# Side-chain substitutions in a minibinder for a DUF600 family protein

The target is a bacterial DUF600 family protein.

Target sequence: MIDIPYQSIFNTLQEVLPDDWHKVVFYAQYGENSYSMKYFVDSGDGVYTECFKLKGISKKDIIKAFAVIDSQIMPVRKELSKKDTWYVMTLIVDDEGNFKADYEYEDISEDSIGYYQRWKEKYLNQ

Starting minibinder: MKIYEEKIGDIDFIFLENKNGEEMAIFIYKNGTVRVFIIQDDEIYQIHEIKEEDVDEIIKIFE

Folding the sequences together gives this model.
Amino acid sequence: MIDIPYQSIFNTLQEVLPDDWHKVVFYAQYGENSYSMKYFVDSGDGVYTECFKLKGISKKDIIKAFAVIDSQIMPVRKELSKKDTWYVMTLIVDDEGNFKADYEYEDISEDSIGYYQRWKEKYLNQ
Amino acid sequence: MKIYEEKIGDIDFIFLENKNGEEMAIFIYKNGTVRVFIIQDDEIYQIHEIKEEDVDEIIKIFE
């Protein structure tokens, strides 16, 4: 069984981080036929900027990074048993190399807006 | 319609811009999985898996 390749995911994500990033929170939500990804960057002041609003980082480069990351996650997720299948993965990485991965195992498709608001409060203090 | 094609590793990318300035990205993975992104301003609204056989039709509709 192949584990989630966290290092490969971060290497890809690092290509689309601004030079002054301090902490990044990466969000990957998976459904049956779709996914949604975002990341949020704190440059040291505790304020997170959404990936598509980062200056100097093009939307096209972000989308390419998400496709590469999806290619790293999708084969591993497809092999999971029903009880081990997660629906949201949260990766938290800082510039000191500290790393945390959290998973949501409940299908949030019927409450995705509410879940996302609670997620932002928990991980982004929003 | 503007069309850009690029290959990154084993992923084929097709980026499209129609006459209205709307953008779409299509990804074809090594395993044959195809995903479509519709890009509007600073947001990605939909990321859907589609059948490879439907790609040409989706491109025609997007024109």

All structures and outcomes here are computed predictions, not measurements of binding.

## 1. Variant F15R/R35I/F37M

The variant F15R/R35I/F37M is inferior to the starting design by the score. It puts a charge in place of an aromatic ring on the binder's second strand, and removes a charge and a ring from the fourth. Neither design can be placed reliably on the target, so no contact explains the difference. The starting design remains the baseline, the best design so far.

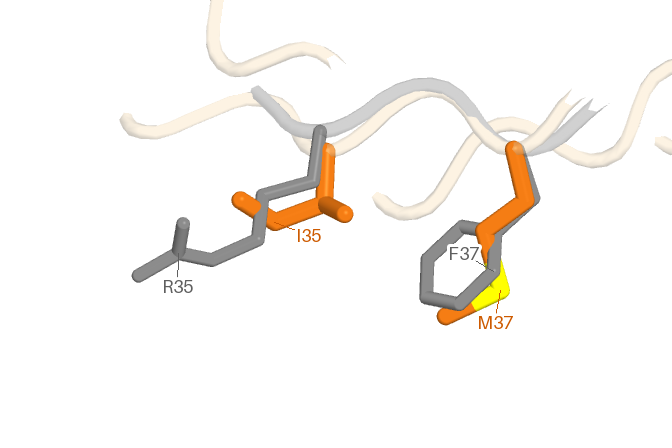
R35I and F37M, with the old binder laid onto the new pose, old side chains in gray and new ones in orange; target residues, otherwise blue, are too distant to be drawn. Throughout, dashed lines are the polar contacts of just the one model drawn; the description keeps to bonds found in a majority of the models.

## 2. Variant E6Q/F13M/Y29R

With E6Q/F13M/Y29R, the design is less likely to bind, by the model. Losing an acid from strand 1 and gaining arginine on strand 3 makes the sheet more positive, while two rings give way to flexible chains. The binding mode stays uncertain, and the substitutions are dropped.

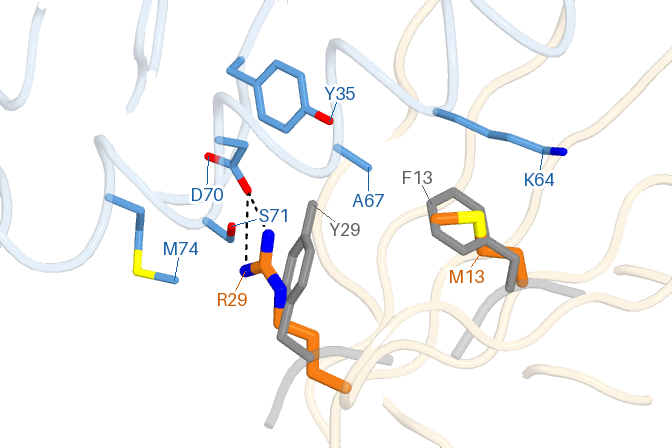
Y29R and F13M, with target residues including Tyr35, Lys64, Asp70 and Met74.

## 3. Variant Y29E/R35Y

The pair Y29E/R35Y is predicted to bind more weakly than the baseline. Here the charge moves the other way, as strand 3 gains an acid and strand 4 loses an arginine. Both variants that replace the binder's Tyr29 fare worse, but without a dependable pose the cause is unknown.

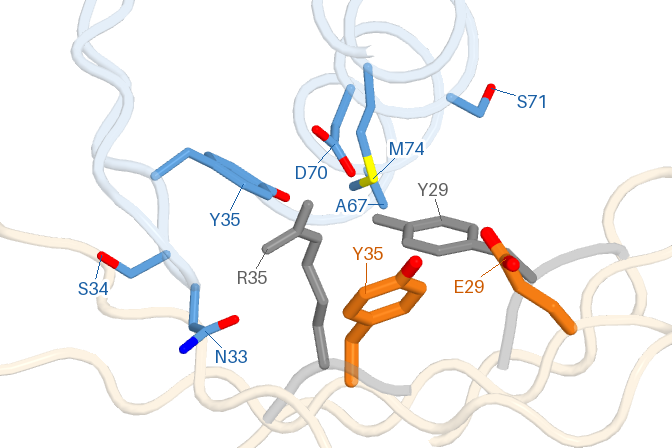
R35Y and Y29E, with target residues including Asn33, Tyr35, Asp70 and Met74.

## 4. Variant F13R/D42G

By the score, F13R/D42G is inferior to the baseline. Arginine replaces a hydrophobic ring on strand 2, and glycine removes a loop charge while allowing more backbone freedom. The model again finds no convincing placement, so the baseline stands.

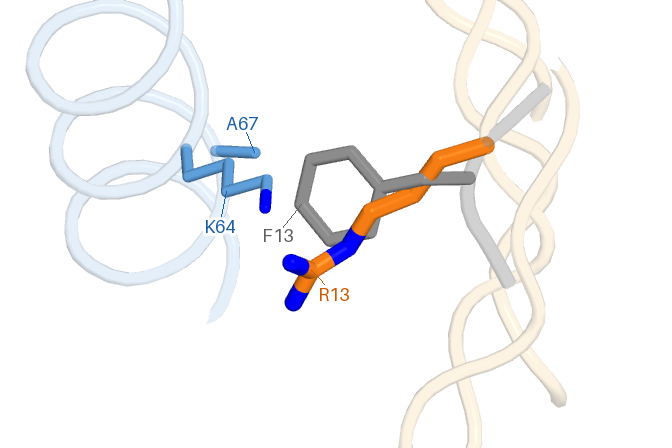
F13R beside the target's Lys64 and Ala67.

## 5. Variant E6G/F13Y/F27W/R35K

For E6G/F13Y/F27W/R35K, the prediction is weaker binding. Three substitutions keep their aromatic or basic character, whereas glycine generally suits a β-strand poorly. That could be a cost, but the complex is too uncertain to assign one.

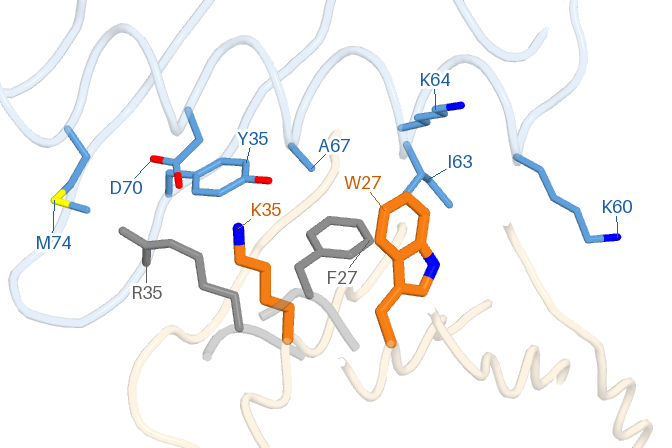
R35K and F27W, with target residues including Tyr35, Ile63, Lys64 and Asp70.

## 6. Variant F15L/E49Q

The variant F15L/E49Q is far more likely to bind, by the model, and becomes the baseline. A well-defined complex appears for the first time. The binder's Leu15, on strand 2, rests against Lys60 in a target helix, and its Gln49, on strand 5, meets Asn33 in a target loop.

Leucine can lie along the hydrocarbon part of a lysine, while glutamine keeps the size of glutamate without the charge. Either change might help the binder settle, and their effects cannot be separated.

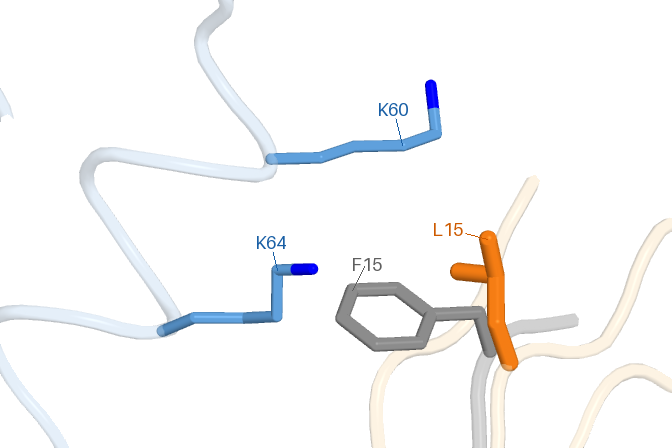
F15L beside the target's Lys60 and Lys64.

## 7. Variant E6A/F13Q/F37L

Adding E6A/F13Q/F37L gives a design predicted to bind far more weakly. In the baseline, the binder's Glu6 forms a salt bridge with target Lys64, its Phe13 leans on the same lysine, and its Phe37 contacts target Tyr35.

Alanine cannot pair with a charge, and neither glutamine nor leucine offers a flat ring. Disturbing all three contacts together may be why the variant has no reliable pose. It is discarded.

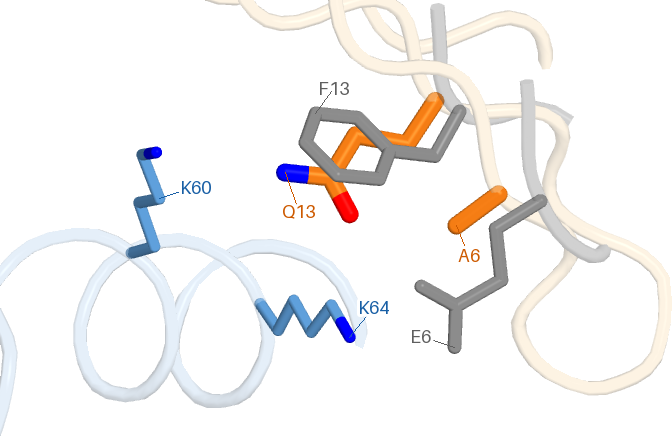
F13Q and E6A beside the target's Lys60 and Lys64.

## 8. Variant I44L/Q46K/I47V/E63Q

The combination I44L/Q46K/I47V/E63Q is superior by the score, and all four substitutions are carried forward. In the binder's loop, Ile44 lies against target Phe52, Lys59 and Ile63, but Leu44 occupies a different patch, formed by target Tyr27, Ser36 and Tyr116. Binder Lys46 rests on target Ser34, which glutamine only grazes. On strand 5, where isoleucine has no lasting contact, Val47 meets target Tyr35 and forms a hydrogen bond between the two backbones. Binder position 63 has no steady partner before or after.

The binder's unchanged Glu43 also engages the target, gaining a backbone hydrogen bond to Lys38, contact with Tyr116 and a salt bridge with Lys120. Meanwhile, binder Ile11, Leu15 and Phe37 lose target Ala67, Lys60 and Tyr35, respectively. A better fit along the target's strand appears to outweigh these losses.

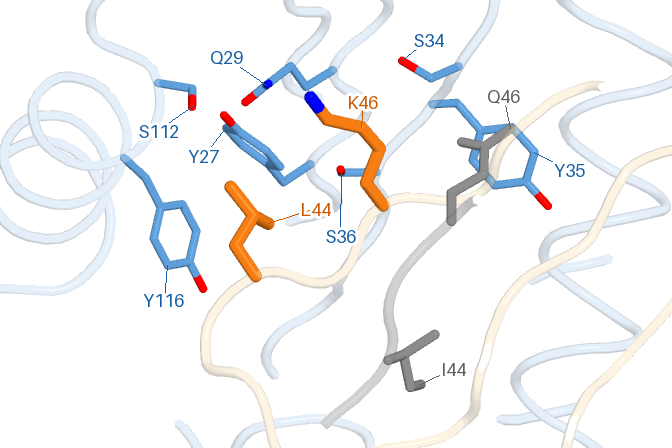
I44L and Q46K, with the old binder laid onto the new pose, near target residues including Tyr27, Ser34, Ser36 and Tyr116.

## 9. Variant E6K/D42A/E43K/L44F

The model rates E6K/D42A/E43K/L44F far less likely to bind, and can no longer place it with confidence. The binder's Glu6 and Glu43 pair with target Lys64 and Lys120 in the baseline, so the two charge reversals probably turn attraction into repulsion. The hydrogen bond from Glu43 to target Gln117 is also at risk.

Phenylalanine may be too bulky for the site held by binder Leu44, whereas binder Asp42 has only a glancing contact with target Lys38 to lose. None of the four is kept.

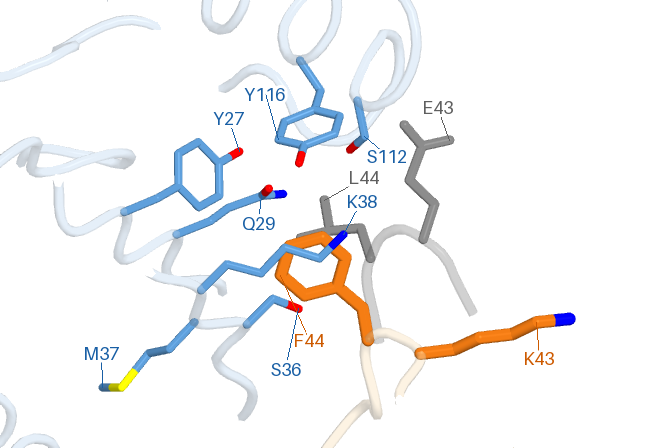
L44F and E43K, with target residues including Tyr27, Ser36, Lys38 and Tyr116.

## 10. Variant F13V/T33I/Y45L/V47T

The variant F13V/T33I/Y45L/V47T is far inferior by the score. All four positions touch the target in the baseline. Binder Phe13 covers target Lys60, Ile63 and Lys64, and binder Thr33 meets target Met74. Binder Tyr45 contacts target Phe52 and makes a backbone hydrogen bond to target Ser36, while binder Val47 pairs with target Tyr35.

With two rings removed and a valine turned polar, the pose becomes uncertain, and no single substitution can be blamed.

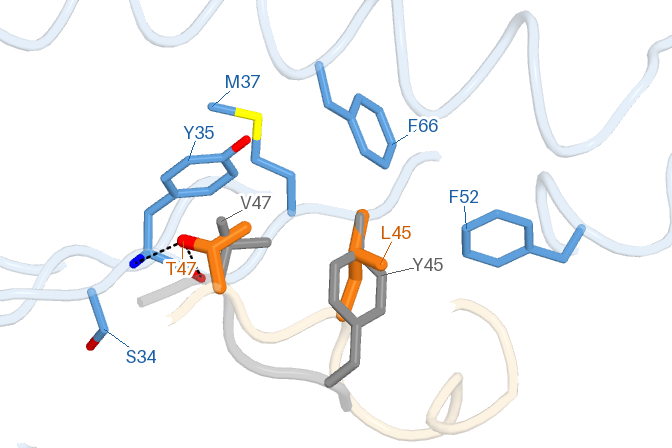
Y45L and V47T, with the target's Ser34, Tyr35, Met37, Phe52 and Phe66.

## 11. Variant I8R/L44I

With I8R/L44I, binding is predicted to be far weaker. On strand 1, binder Ile8 rests on target Lys64, whereas Arg8 contacts target Val68 and forms a salt bridge with target Glu15. Binder Ile44 has no stable partner, giving up leucine's contacts with target Tyr27, Ser36 and Tyr116.

Other contacts shift too: binder Glu23 gains a salt bridge with target Lys60, while binder Phe13 leaves that lysine and binder Phe27 leaves target Lys64. Isoleucine branches closer to the backbone than leucine and may fit the tyrosine patch poorly, although the arginine could share responsibility. The baseline is retained.

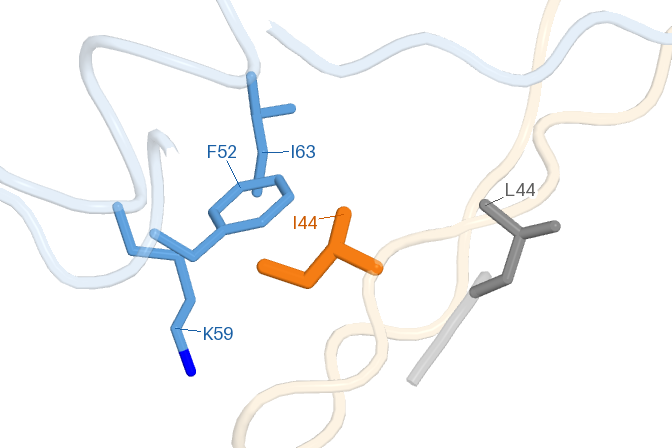
L44I, with the old binder laid onto the new pose, and the target's Phe52, Lys59 and Ile63.

## 12. Variant I8K/Y45E

By the model, I8K/Y45E is less likely to bind than the baseline. Like arginine, binder Lys8 trades target Lys64 for Val68 and a salt bridge with Glu15. Binder Glu45 keeps the backbone hydrogen bond to target Ser36 but exchanges contact with target Phe52 for a salt bridge with target Lys59.

New ion pairs are therefore no guarantee of improvement, perhaps because charged groups must shed water to form them. The milder decline here, with Leu44 intact, also hints that L44I contributes to the result of variant 11.

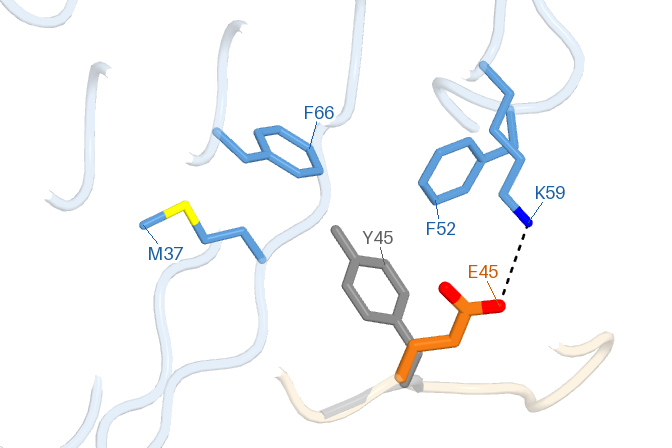
Y45E, with the target's Met37, Phe52, Lys59 and Phe66.

## 13. Variant I8V/V36A/Y45L

The variant I8V/V36A/Y45L is predicted to bind more tightly and becomes the baseline. Each side chain becomes smaller, and all three new ones are nonpolar. Binder Val8 still rests on target Lys64, and binder position 36, on strand 4, has no persistent target contact in either form. Binder Leu45 keeps the backbone hydrogen bond to target Ser36 but loses target Phe52.

These contacts do not explain the gain. The result does show that the tyrosine ring is dispensable here, which suggests that Y45L is not the main problem in variant 10.

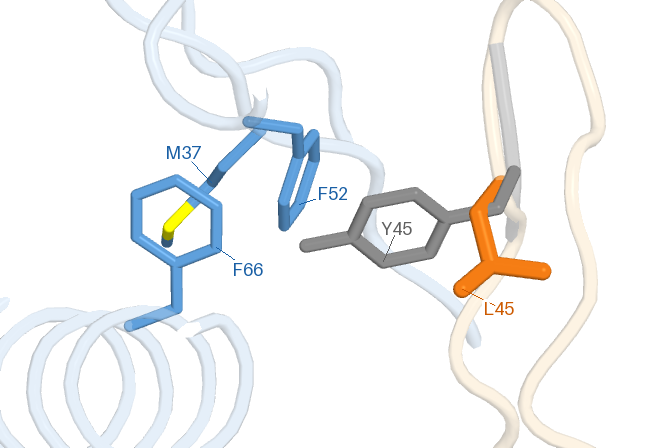
Y45L, with the target's Met37, Phe52 and Phe66.

## 14. Variant F13T/E43D

By the score, F13T/E43D is far inferior, and the baseline stays. Binder Phe13 spans target Lys60, Ile63 and Lys64, whereas Thr13 only brushes Lys64. Elsewhere, binder Glu23 gains a salt bridge with target Lys60, binder Ile39 meets target Ile63, and binder Gln40 makes a backbone hydrogen bond to target Lys59.

Binder Asp43 retains glutamate's links to the target's Lys38, Tyr116 and Lys120, adding a salt bridge with Lys38 and a hydrogen bond to Gln117. However, the shorter side chain holds its negative charge near target Glu50. This repulsion, the lost ring, or both could account for the decline.

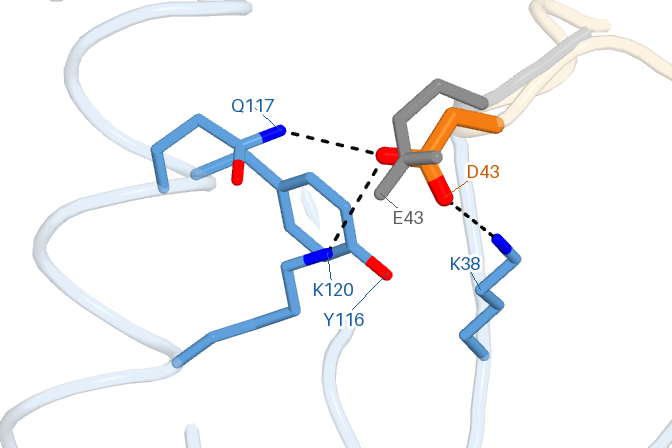
E43D, with the target's Lys38, Tyr116, Gln117 and Lys120.

## 15. Variant Y4F/L44I

The pair Y4F/L44I makes the design far less likely to bind, by the model, and is not kept. On strand 1, Tyr4 only skims target Lys60, and Phe4 has no regular contact. Binder Ile44 again fails to reach target Tyr27 and Tyr116, and merely grazes target Ser36.

Binder Leu15 and Gln40 gain contacts, but its Glu6 and Phe13 lose some packing, and its Tyr29 loses a hydrogen bond to the backbone of target Ala67. Two large declines now share L44I, which points to leucine's shape as important, though neither tests it alone.

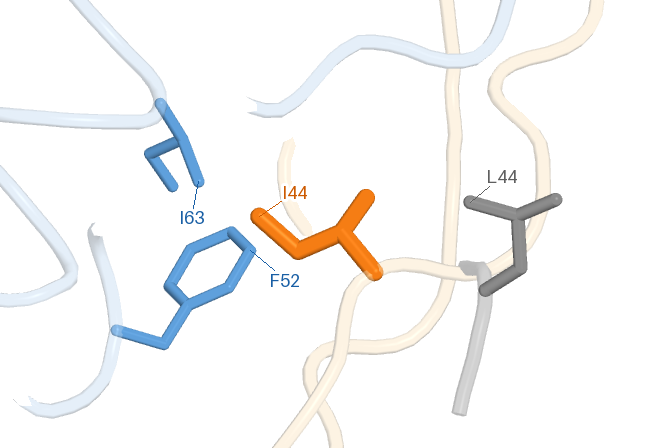
L44I, with the old binder laid onto the new pose, and the target's Phe52 and Ile63.

## 16. Variant F13T/F37V

For F13T/F37V, the model predicts tighter binding, and both substitutions are kept. Binder Thr13 gives up the ring's contacts with target Lys60, Ile63 and Lys64, and binder Val37 only just reaches target Ile63, on which Phe37 rests. In exchange, binder Glu23 forms a salt bridge with target Lys60, binder Ile39 contacts target Ile63, and binder Gln40 makes a backbone hydrogen bond to target Lys59.

Smaller side chains may let the sheet settle differently against the helix. Yet variant 14 has Thr13 and the same gains, so these alone cannot explain the outcome. The difference lies with E43D, F37V or both.

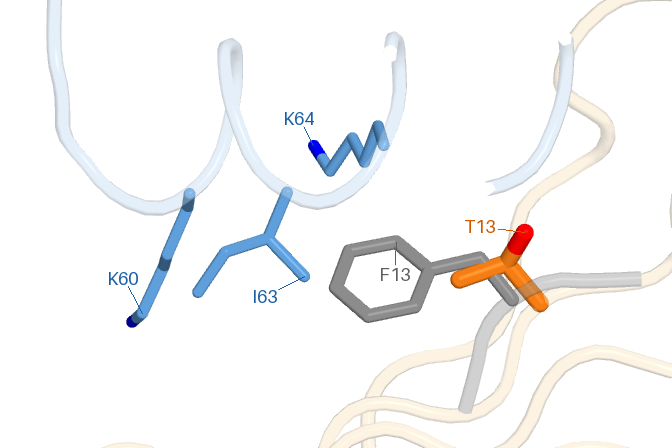
F13T, with the target's Lys60, Ile63 and Lys64.

## The resulting design

Variant 16 is the best overall and is far superior to the start by the score, with a confidently predicted interface. It carries I8V/F13T/F15L/V36A/F37V/I44L/Y45L/Q46K/I47V/E49Q/E63Q.

Final sequence: MKIYEEKVGDIDTILLENKNGEEMAIFIYKNGTVRAVIIQDDELLKVHQIKEEDVDEIIKIFQ

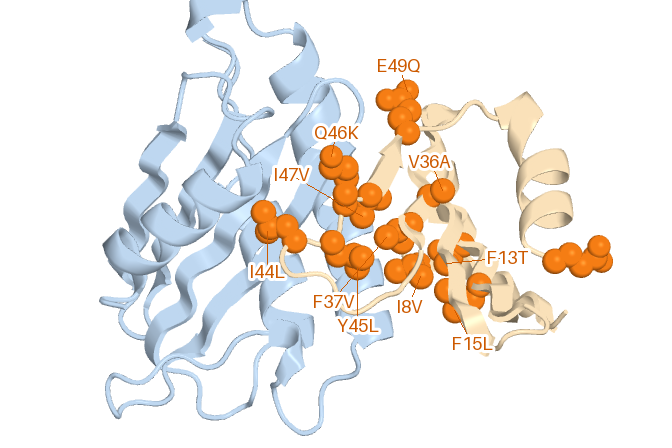
The whole final complex, with the target in pale blue, the binder in pale orange and side chains that differ from the start as orange spheres.

## What this target wants from a binder

The predictions favor a binder whose residues 43 to 49 run alongside the target's strand. Binder Glu43, Leu45, Val47 and Gln49 make backbone hydrogen bonds with target Lys38, Ser36, Tyr35 and Asn33, respectively. The clearest side-chain preferences in this segment are leucine at 44, against target Tyr27, Ile113 and Tyr116, and glutamate at 43, reaching target Gln117 and Lys120.

Along the target helix, the favored design matches charges: binder Glu6, Glu23 and Asp41 pair with target Lys64, Lys60 and Lys59, and binder Arg35 with target Asp70. The binder's Val8, Ile11, Phe27 and Ile39 supply nonpolar packing, while its Tyr29 combines a ring with hydrogen bonds to target Ala67 and Asp70. Smaller residues are favored at binder positions 13 and 37 when introduced together.

The predictions disfavor variants with isoleucine returned to binder position 44, a replacement for Glu6 or Glu43, or a charge at 8 or 45. Because every variant combines substitutions, each of these preferences remains an inference.